# Minibinder variants against a Halobacteriovorax glutamine amidotransferase domain-containing protein

Target sequence: MRVVIIDFEDSFTFNIYSMIKELEIEAYVVNYKNFNVDLLSEFSHIILGPGPGSILDYQGYFPLVDKLILDALGQRIKLIGICLGHQLIHNRLGREVSRLENPIHGQSIEFSFPDSKYLTKGLRNKNVSLQFYNSWGVVNGPCNLDFELEIFGTSDEILASFSKNITTYQFHCESIGTSFQKELFHQFLV

Starting binder sequence: LLFHDRLLAEEKRSDDDNTVYIYYFEKPDGSEDYVRAVYAIRDKKTGEIEIEAEDTPRSSVPQ

All structures and binding effects here are computed predictions that would need to be confirmed by experiment.

## The N-terminal loop and the sheet face

In the first step, Leu7Phe likely favors complex formation relative to the starting design. Leu7, in the binder's N-terminal loop, rests against target Gly74, whereas Phe7 reaches Leu73 as well. Glycine leaves the helix backbone exposed, and a broad ring plausibly covers that flat spot and the adjacent leucine more fully. This variant becomes the reference, the best design so far, on which each new step is built and judged.

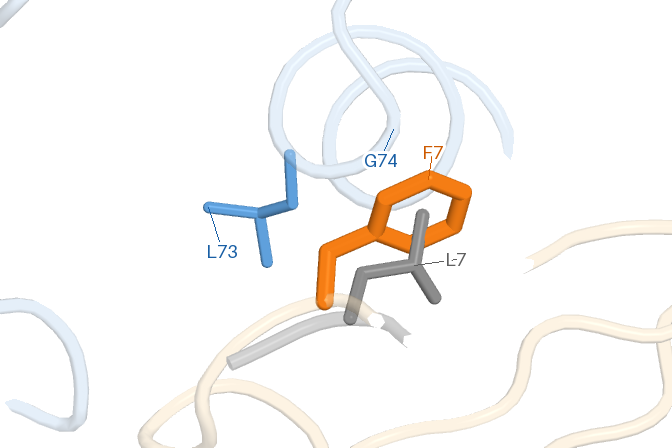
Leu7Phe beside target Leu73 and Gly74, with the old side chain in gray, the new one in orange and target residues in blue. Dashes in these pictures mark polar contacts in a single prediction; a bond that most other predictions lack is treated as absent in the text.

For Leu1Phe, the predicted call is no real difference from the reference. The binder's first residue lies against target Asn144 as either leucine or phenylalanine. The ring finds no additional partner, which may be why the extra bulk brings nothing, and Leu1 stays.

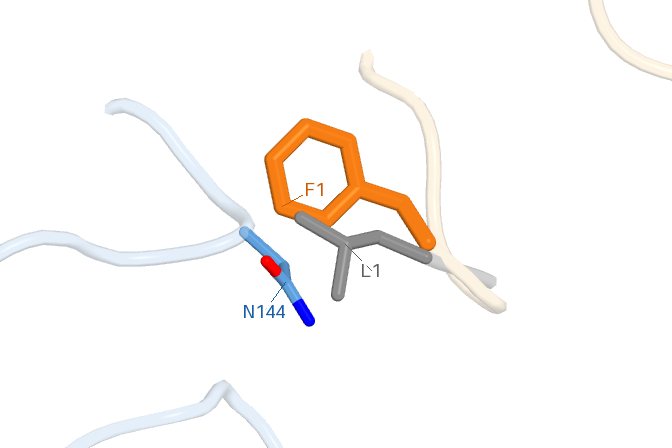
Leu1Phe next to target Asn144.

Tyr21Gln pushes predicted binding downward. On the binder's second strand, Tyr21 leans on target Val37 and Lys67. Glutamine trades that packing for a hydrogen bond to Lys67, and binder Ile51 also loses touch with target Pro63. A hydrogen bond formed in competition with water is probably poor compensation for the lost nonpolar contact. The edit is dropped.

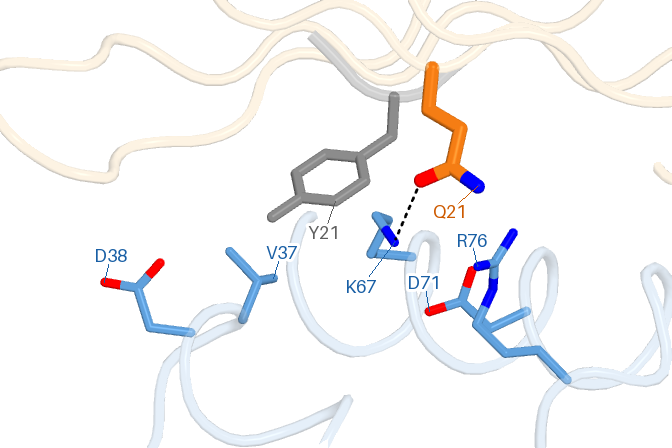
Tyr21Gln with target Val37, Asp38, Lys67, Asp71 and Arg76.

The sequence containing Ala40Tyr is predicted to bind the target far more loosely. Ala40, on the binder's third strand, sits against target Lys67. The tyrosine variant cannot be placed reliably on the target, so its contacts are unknown. One reasonable inference is that the sheet lies too close to the target helix here to admit a large side chain. Ala40 is retained.

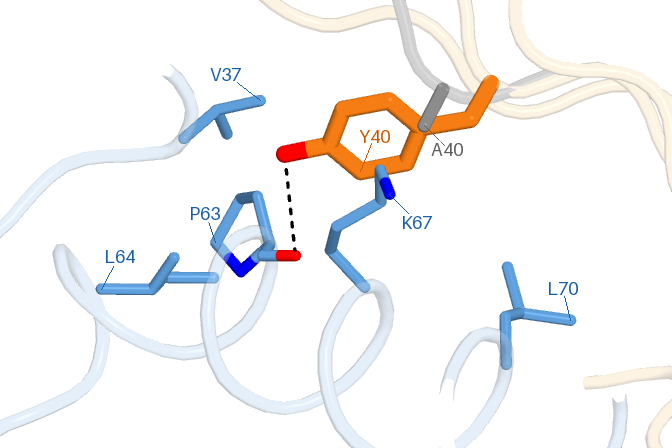
Ala40Tyr among target Val37, Pro63, Leu64, Lys67 and Leu70.

## Contacts along the target helix

The interface for Phe3Arg + Ile51Ser is likely far worse than that of the reference. In the binder's loop, Phe3 nestles among target Asp66, Ile69, Leu70, Leu73 and Leu93, a mostly hydrophobic patch. Arg3 instead touches target Asn144, hydrogen-bonds to the Cys143 backbone and forms a salt bridge with Asp146. On the fourth strand, Ile51 covers target Pro63 and Asp66, while Ser51 has no lasting partner.

Binder Leu1 picks up target Asp66, Ile69 and a backbone hydrogen bond with Arg92, but the new contacts apparently cannot replace the lost hydrophobic burial. The cost cannot be divided between the two edits, and neither is kept.

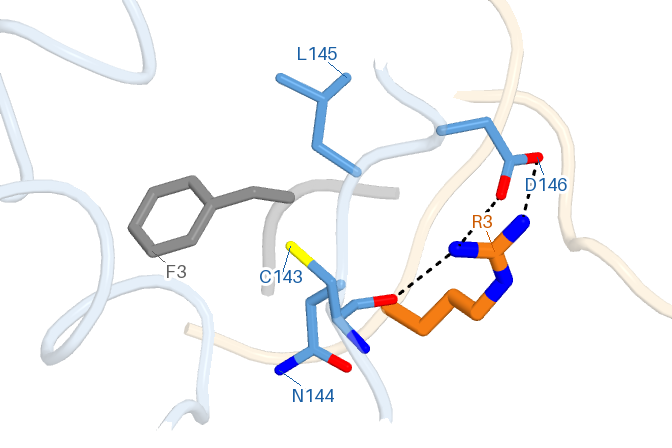
Phe3Arg near target Cys143, Asn144, Leu145 and Asp146, with the old binder superimposed on the new pose.

Tyr23Asn likely disfavors complex formation, and strongly. Tyr23, on the binder's second strand, hydrogen-bonds to target Lys67 and Asp71 while lying against both and against Leu70. No dependable arrangement of the complex emerges with asparagine. Its amide can form hydrogen bonds, but it is presumably too short to reach the same partners and has no ring to cover the leucine. Tyr23 remains.

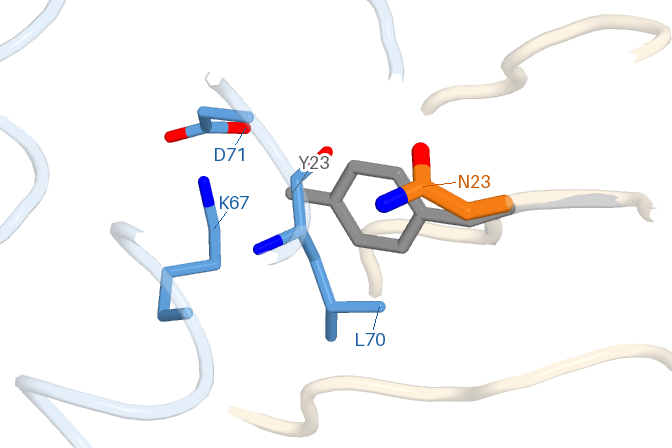
Tyr23Asn overlaid on the reference pose, with target Lys67, Leu70 and Asp71.

For Glu10Ala + Ile49Ala, the predicted call is far worse. In the reference, Glu10 on the binder's first strand lies near the like-charged target Asp71, and Ile49 on the fourth strand fits against target Val37, Pro63 and Leu64. The variant's position on the target is uncertain. Losing the isoleucine's hydrophobic contact may outweigh any relief of charge repulsion, although the step isolates neither edit. Both are discarded.

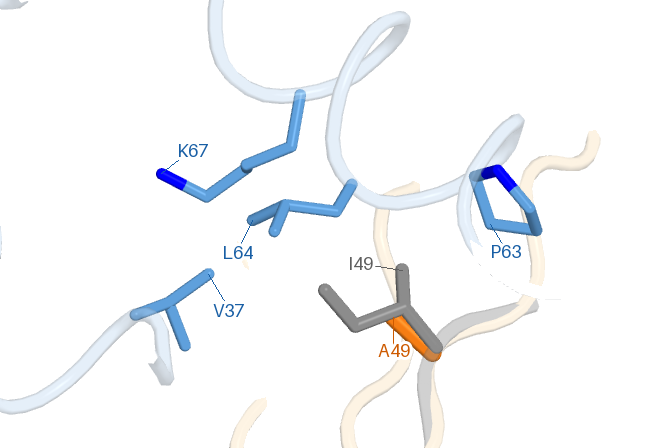
Ile49Ala overlaid on the reference pose, with target Val37, Pro63, Leu64 and Lys67.

## The charged margins and the leucine patch

Glu10Asp moves predicted binding upward. The binder keeps its negative charge, but Asp10 forms a salt bridge with target Arg76 and no longer sits close to target Asp71. Glutamate also reaches Arg76 in the starting model, so the shorter side chain's advantage may lie in making that pairing while avoiding the neighboring acid. The reference now carries Leu7Phe + Glu10Asp.

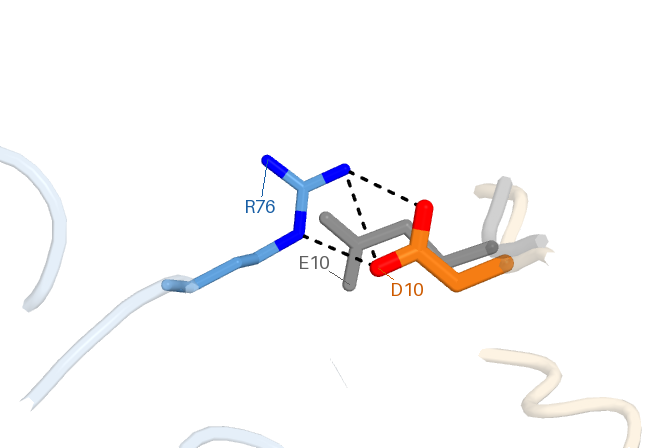
Glu10Asp beside target Arg76.

With Phe25Lys, the binder is expected to hold the target far more loosely. Phe25, on the second strand, covers target Leu70 and Leu73. Lysine makes no persistent contact, and the binder shifts on the target, with its Asp5 no longer near target Asp146. The leucines offer nothing to offset stripping water from a charged group, which probably accounts for the loss. The reference is unchanged.

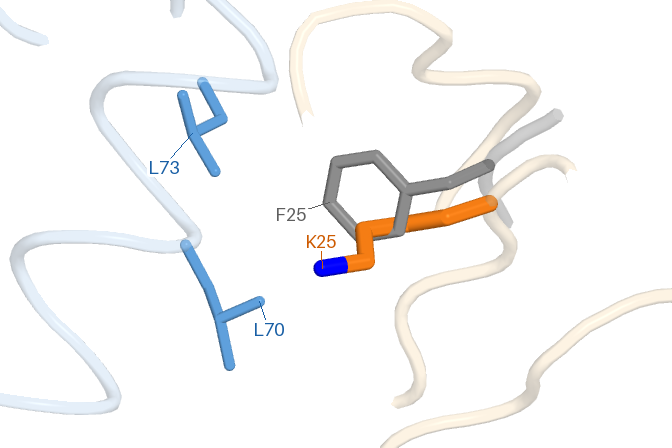
Phe25Lys with target Leu70 and Leu73.

The interface for Asp5Gly + Arg42Tyr is likely better than that of the reference. In the binder's loop, Asp5 hydrogen-bonds to the backbone of target Asp146 but also brings two negative charges together; glycine gives up both interactions. On the third strand, Arg42 has a hydrogen bond to target Asn36 and a salt bridge with Asp38, whereas Tyr42 lies over Val37 and Asp38 and hydrogen-bonds to the latter. Binder Tyr21 also gains contact with target Val37, as does binder Tyr23 with target Lys67.

Reduced repulsion, added packing or both could be responsible. The two edits enter the reference together.

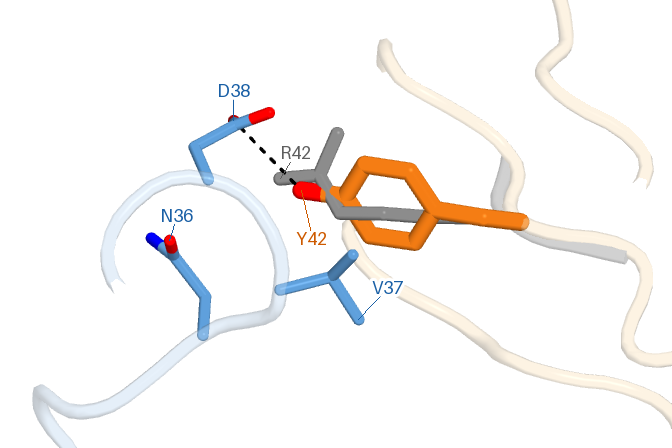
Arg42Tyr with target Asn36, Val37 and Asp38.

## Side-chain fit in the loop and strands

Leu1Met likely disfavors complex formation by a wide margin. In the current reference, binder Leu1 tucks against target Asp66 and Ile69, and its backbone hydrogen-bonds to Asn144 and to the backbone of Arg92. The methionine variant yields no trustworthy binding geometry. The contacts do not explain so large an effect, since methionine is also hydrophobic and phenylalanine is tolerated here in an earlier reference. Leu1 is kept.

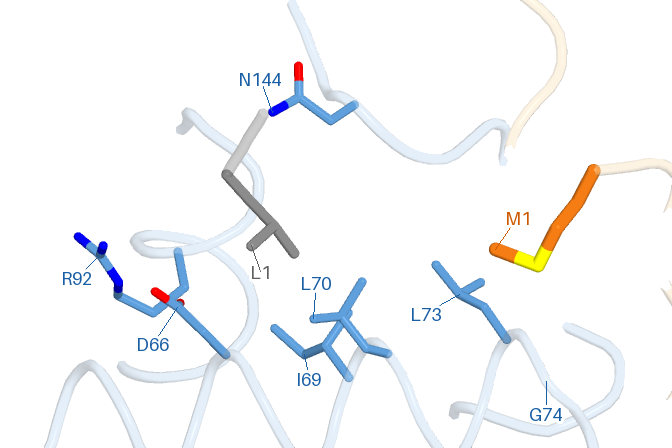
Leu1Met overlaid on the reference pose, with target residues including Asp66, Ile69, Arg92 and Asn144.

For Phe3Asn + Ile51Ala, the computed verdict is far worse. Binder Phe3 here contacts target Leu70, Leu73, Leu93 and Asn144, while Asn3 only grazes Asn144. Ala51 loses the isoleucine's hold on target Pro63 and Asp66. Binder Leu2 settles onto target Ile69 and Leu70, and binder Tyr23 stops packing against target Asp71. As with Phe3Arg + Ile51Ser, lost hydrophobic contact is the probable cause, with each position's share unresolved. The pair is rejected.

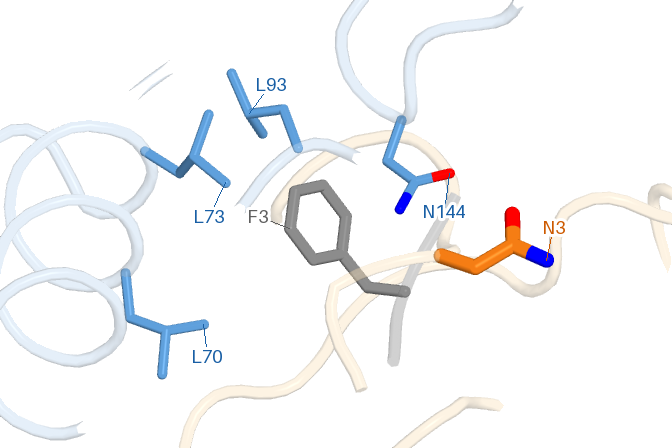
Phe3Asn among target Leu70, Leu73, Leu93 and Asn144.

Asp10Trp + Tyr21Trp pushes modelled binding downward. Binder Trp10 forfeits the salt bridge with target Arg76 and merely brushes Gly74. Binder Trp21 meets the same target residues as tyrosine, Val37 and Lys67, so the larger ring adds no partner. The lost charge pair is the more visible explanation, but a poorer fit at position 21 cannot be excluded. Neither edit is carried forward.

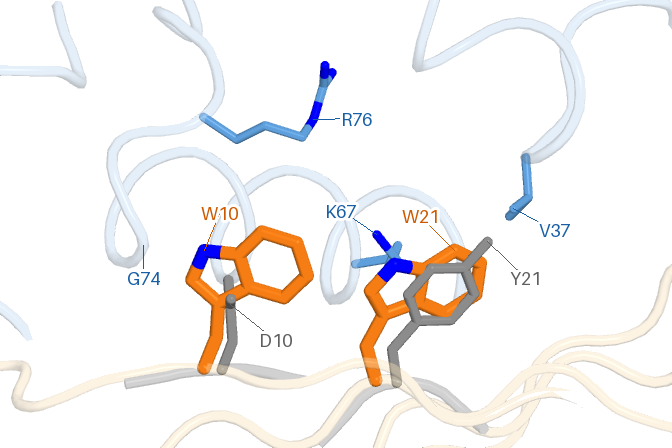
Asp10Trp + Tyr21Trp with target Val37, Lys67, Gly74 and Arg76.

The sequence containing Phe25Leu is predicted to bind about as tightly as the reference. Where the binder's phenylalanine spans target Leu70 and Leu73, leucine just skims Leu70. Binder Phe3 exchanges target Leu73 and Asn144 for Asp66, and binder Tyr23 loses its packing with target Lys67. Set beside Phe25Lys, this suggests that nonpolar character matters more at position 25 than the ring itself. With no gain, Phe25 stays.

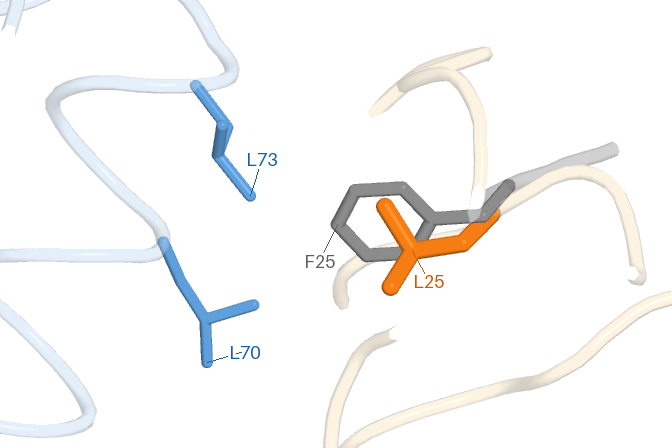
Phe25Leu beside target Leu70 and Leu73.

The interface for Ala40Lys is likely much poorer than that of the reference. The binder's small methyl group against target Lys67 gives way to a long, positive side chain, and the modelled complex becomes unreliable. Repulsion from Lys67 may contribute, but uncharged tyrosine also fares very badly here, so lack of room is the simpler shared explanation. The edit is set aside.

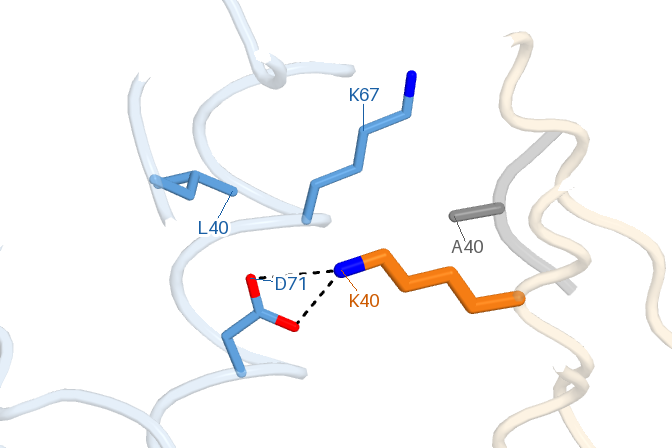
Binder edit Ala40Lys with the target's Leu40, Lys67 and Asp71.

His4Leu likely leaves complex formation essentially unaffected. His4, in the binder's loop, rests on target Asn144, while leucine makes only glancing contact with Leu70, Leu73 and Asn144. Binder Phe3 gains target Cys143 and loses Leu73. The loop appears to redistribute its contacts without net benefit, and His4 is retained.

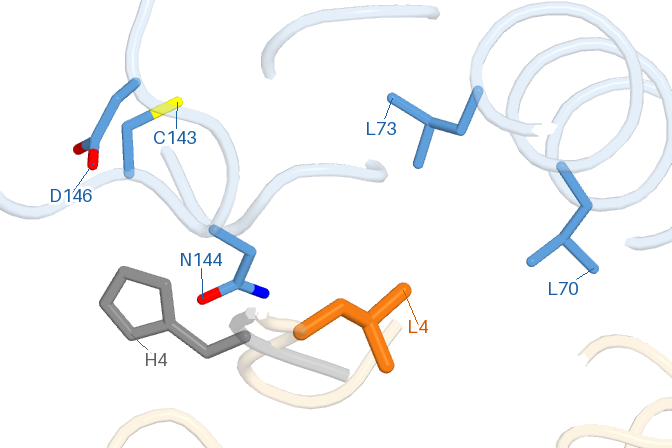
His4Leu with target Leu70, Leu73, Cys143, Asn144 and Asp146.

## The interface as a whole

The top-ranked design carries Asp5Gly + Leu7Phe + Glu10Asp + Arg42Tyr. It is predicted to bind far better than the starting design, and its interface is modelled with confidence.

Final binder sequence: LLFHGRFLADEKRSDDDNTVYIYYFEKPDGSEDYVRAVYAIYDKKTGEIEIEAEDTPRSSVPQ

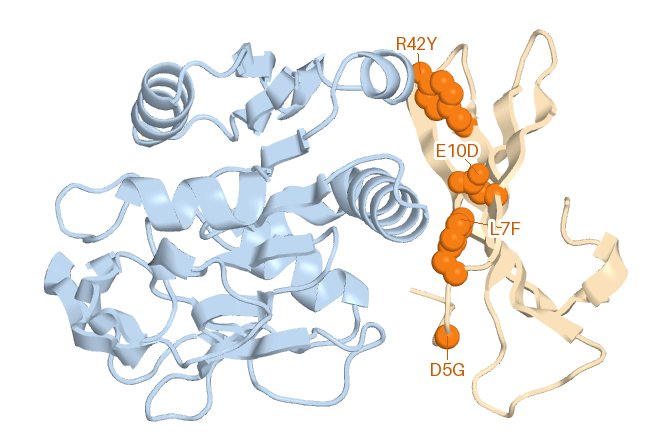
The final complex, with the target in pale blue, the binder in pale orange and side chains that differ from the start as orange spheres.

The predictions favor a binder that covers the target's helical face from Pro63 to Gly74 with nonpolar and aromatic side chains. Single edits support tyrosine at binder position 23, combining packing with hydrogen bonds to target Lys67 and Asp71, and tyrosine at 21, against target Val37 and Lys67. They also support phenylalanine at 7, a hydrophobic residue such as phenylalanine or leucine at 25, and a small alanine at 40. Bulky hydrophobic residues appear preferred at binder positions 3, 49 and 51, though that evidence comes only from paired edits.

At the margins, the models favor aspartate at binder position 10, facing target Arg76, and the combination of Gly5 and Tyr42. They disfavor large side chains at 40, lysine at 25, methionine at 1 and amides in place of the tyrosines at 21 and 23. In these variants, new polar contacts do not appear to compensate for giving up hydrophobic packing.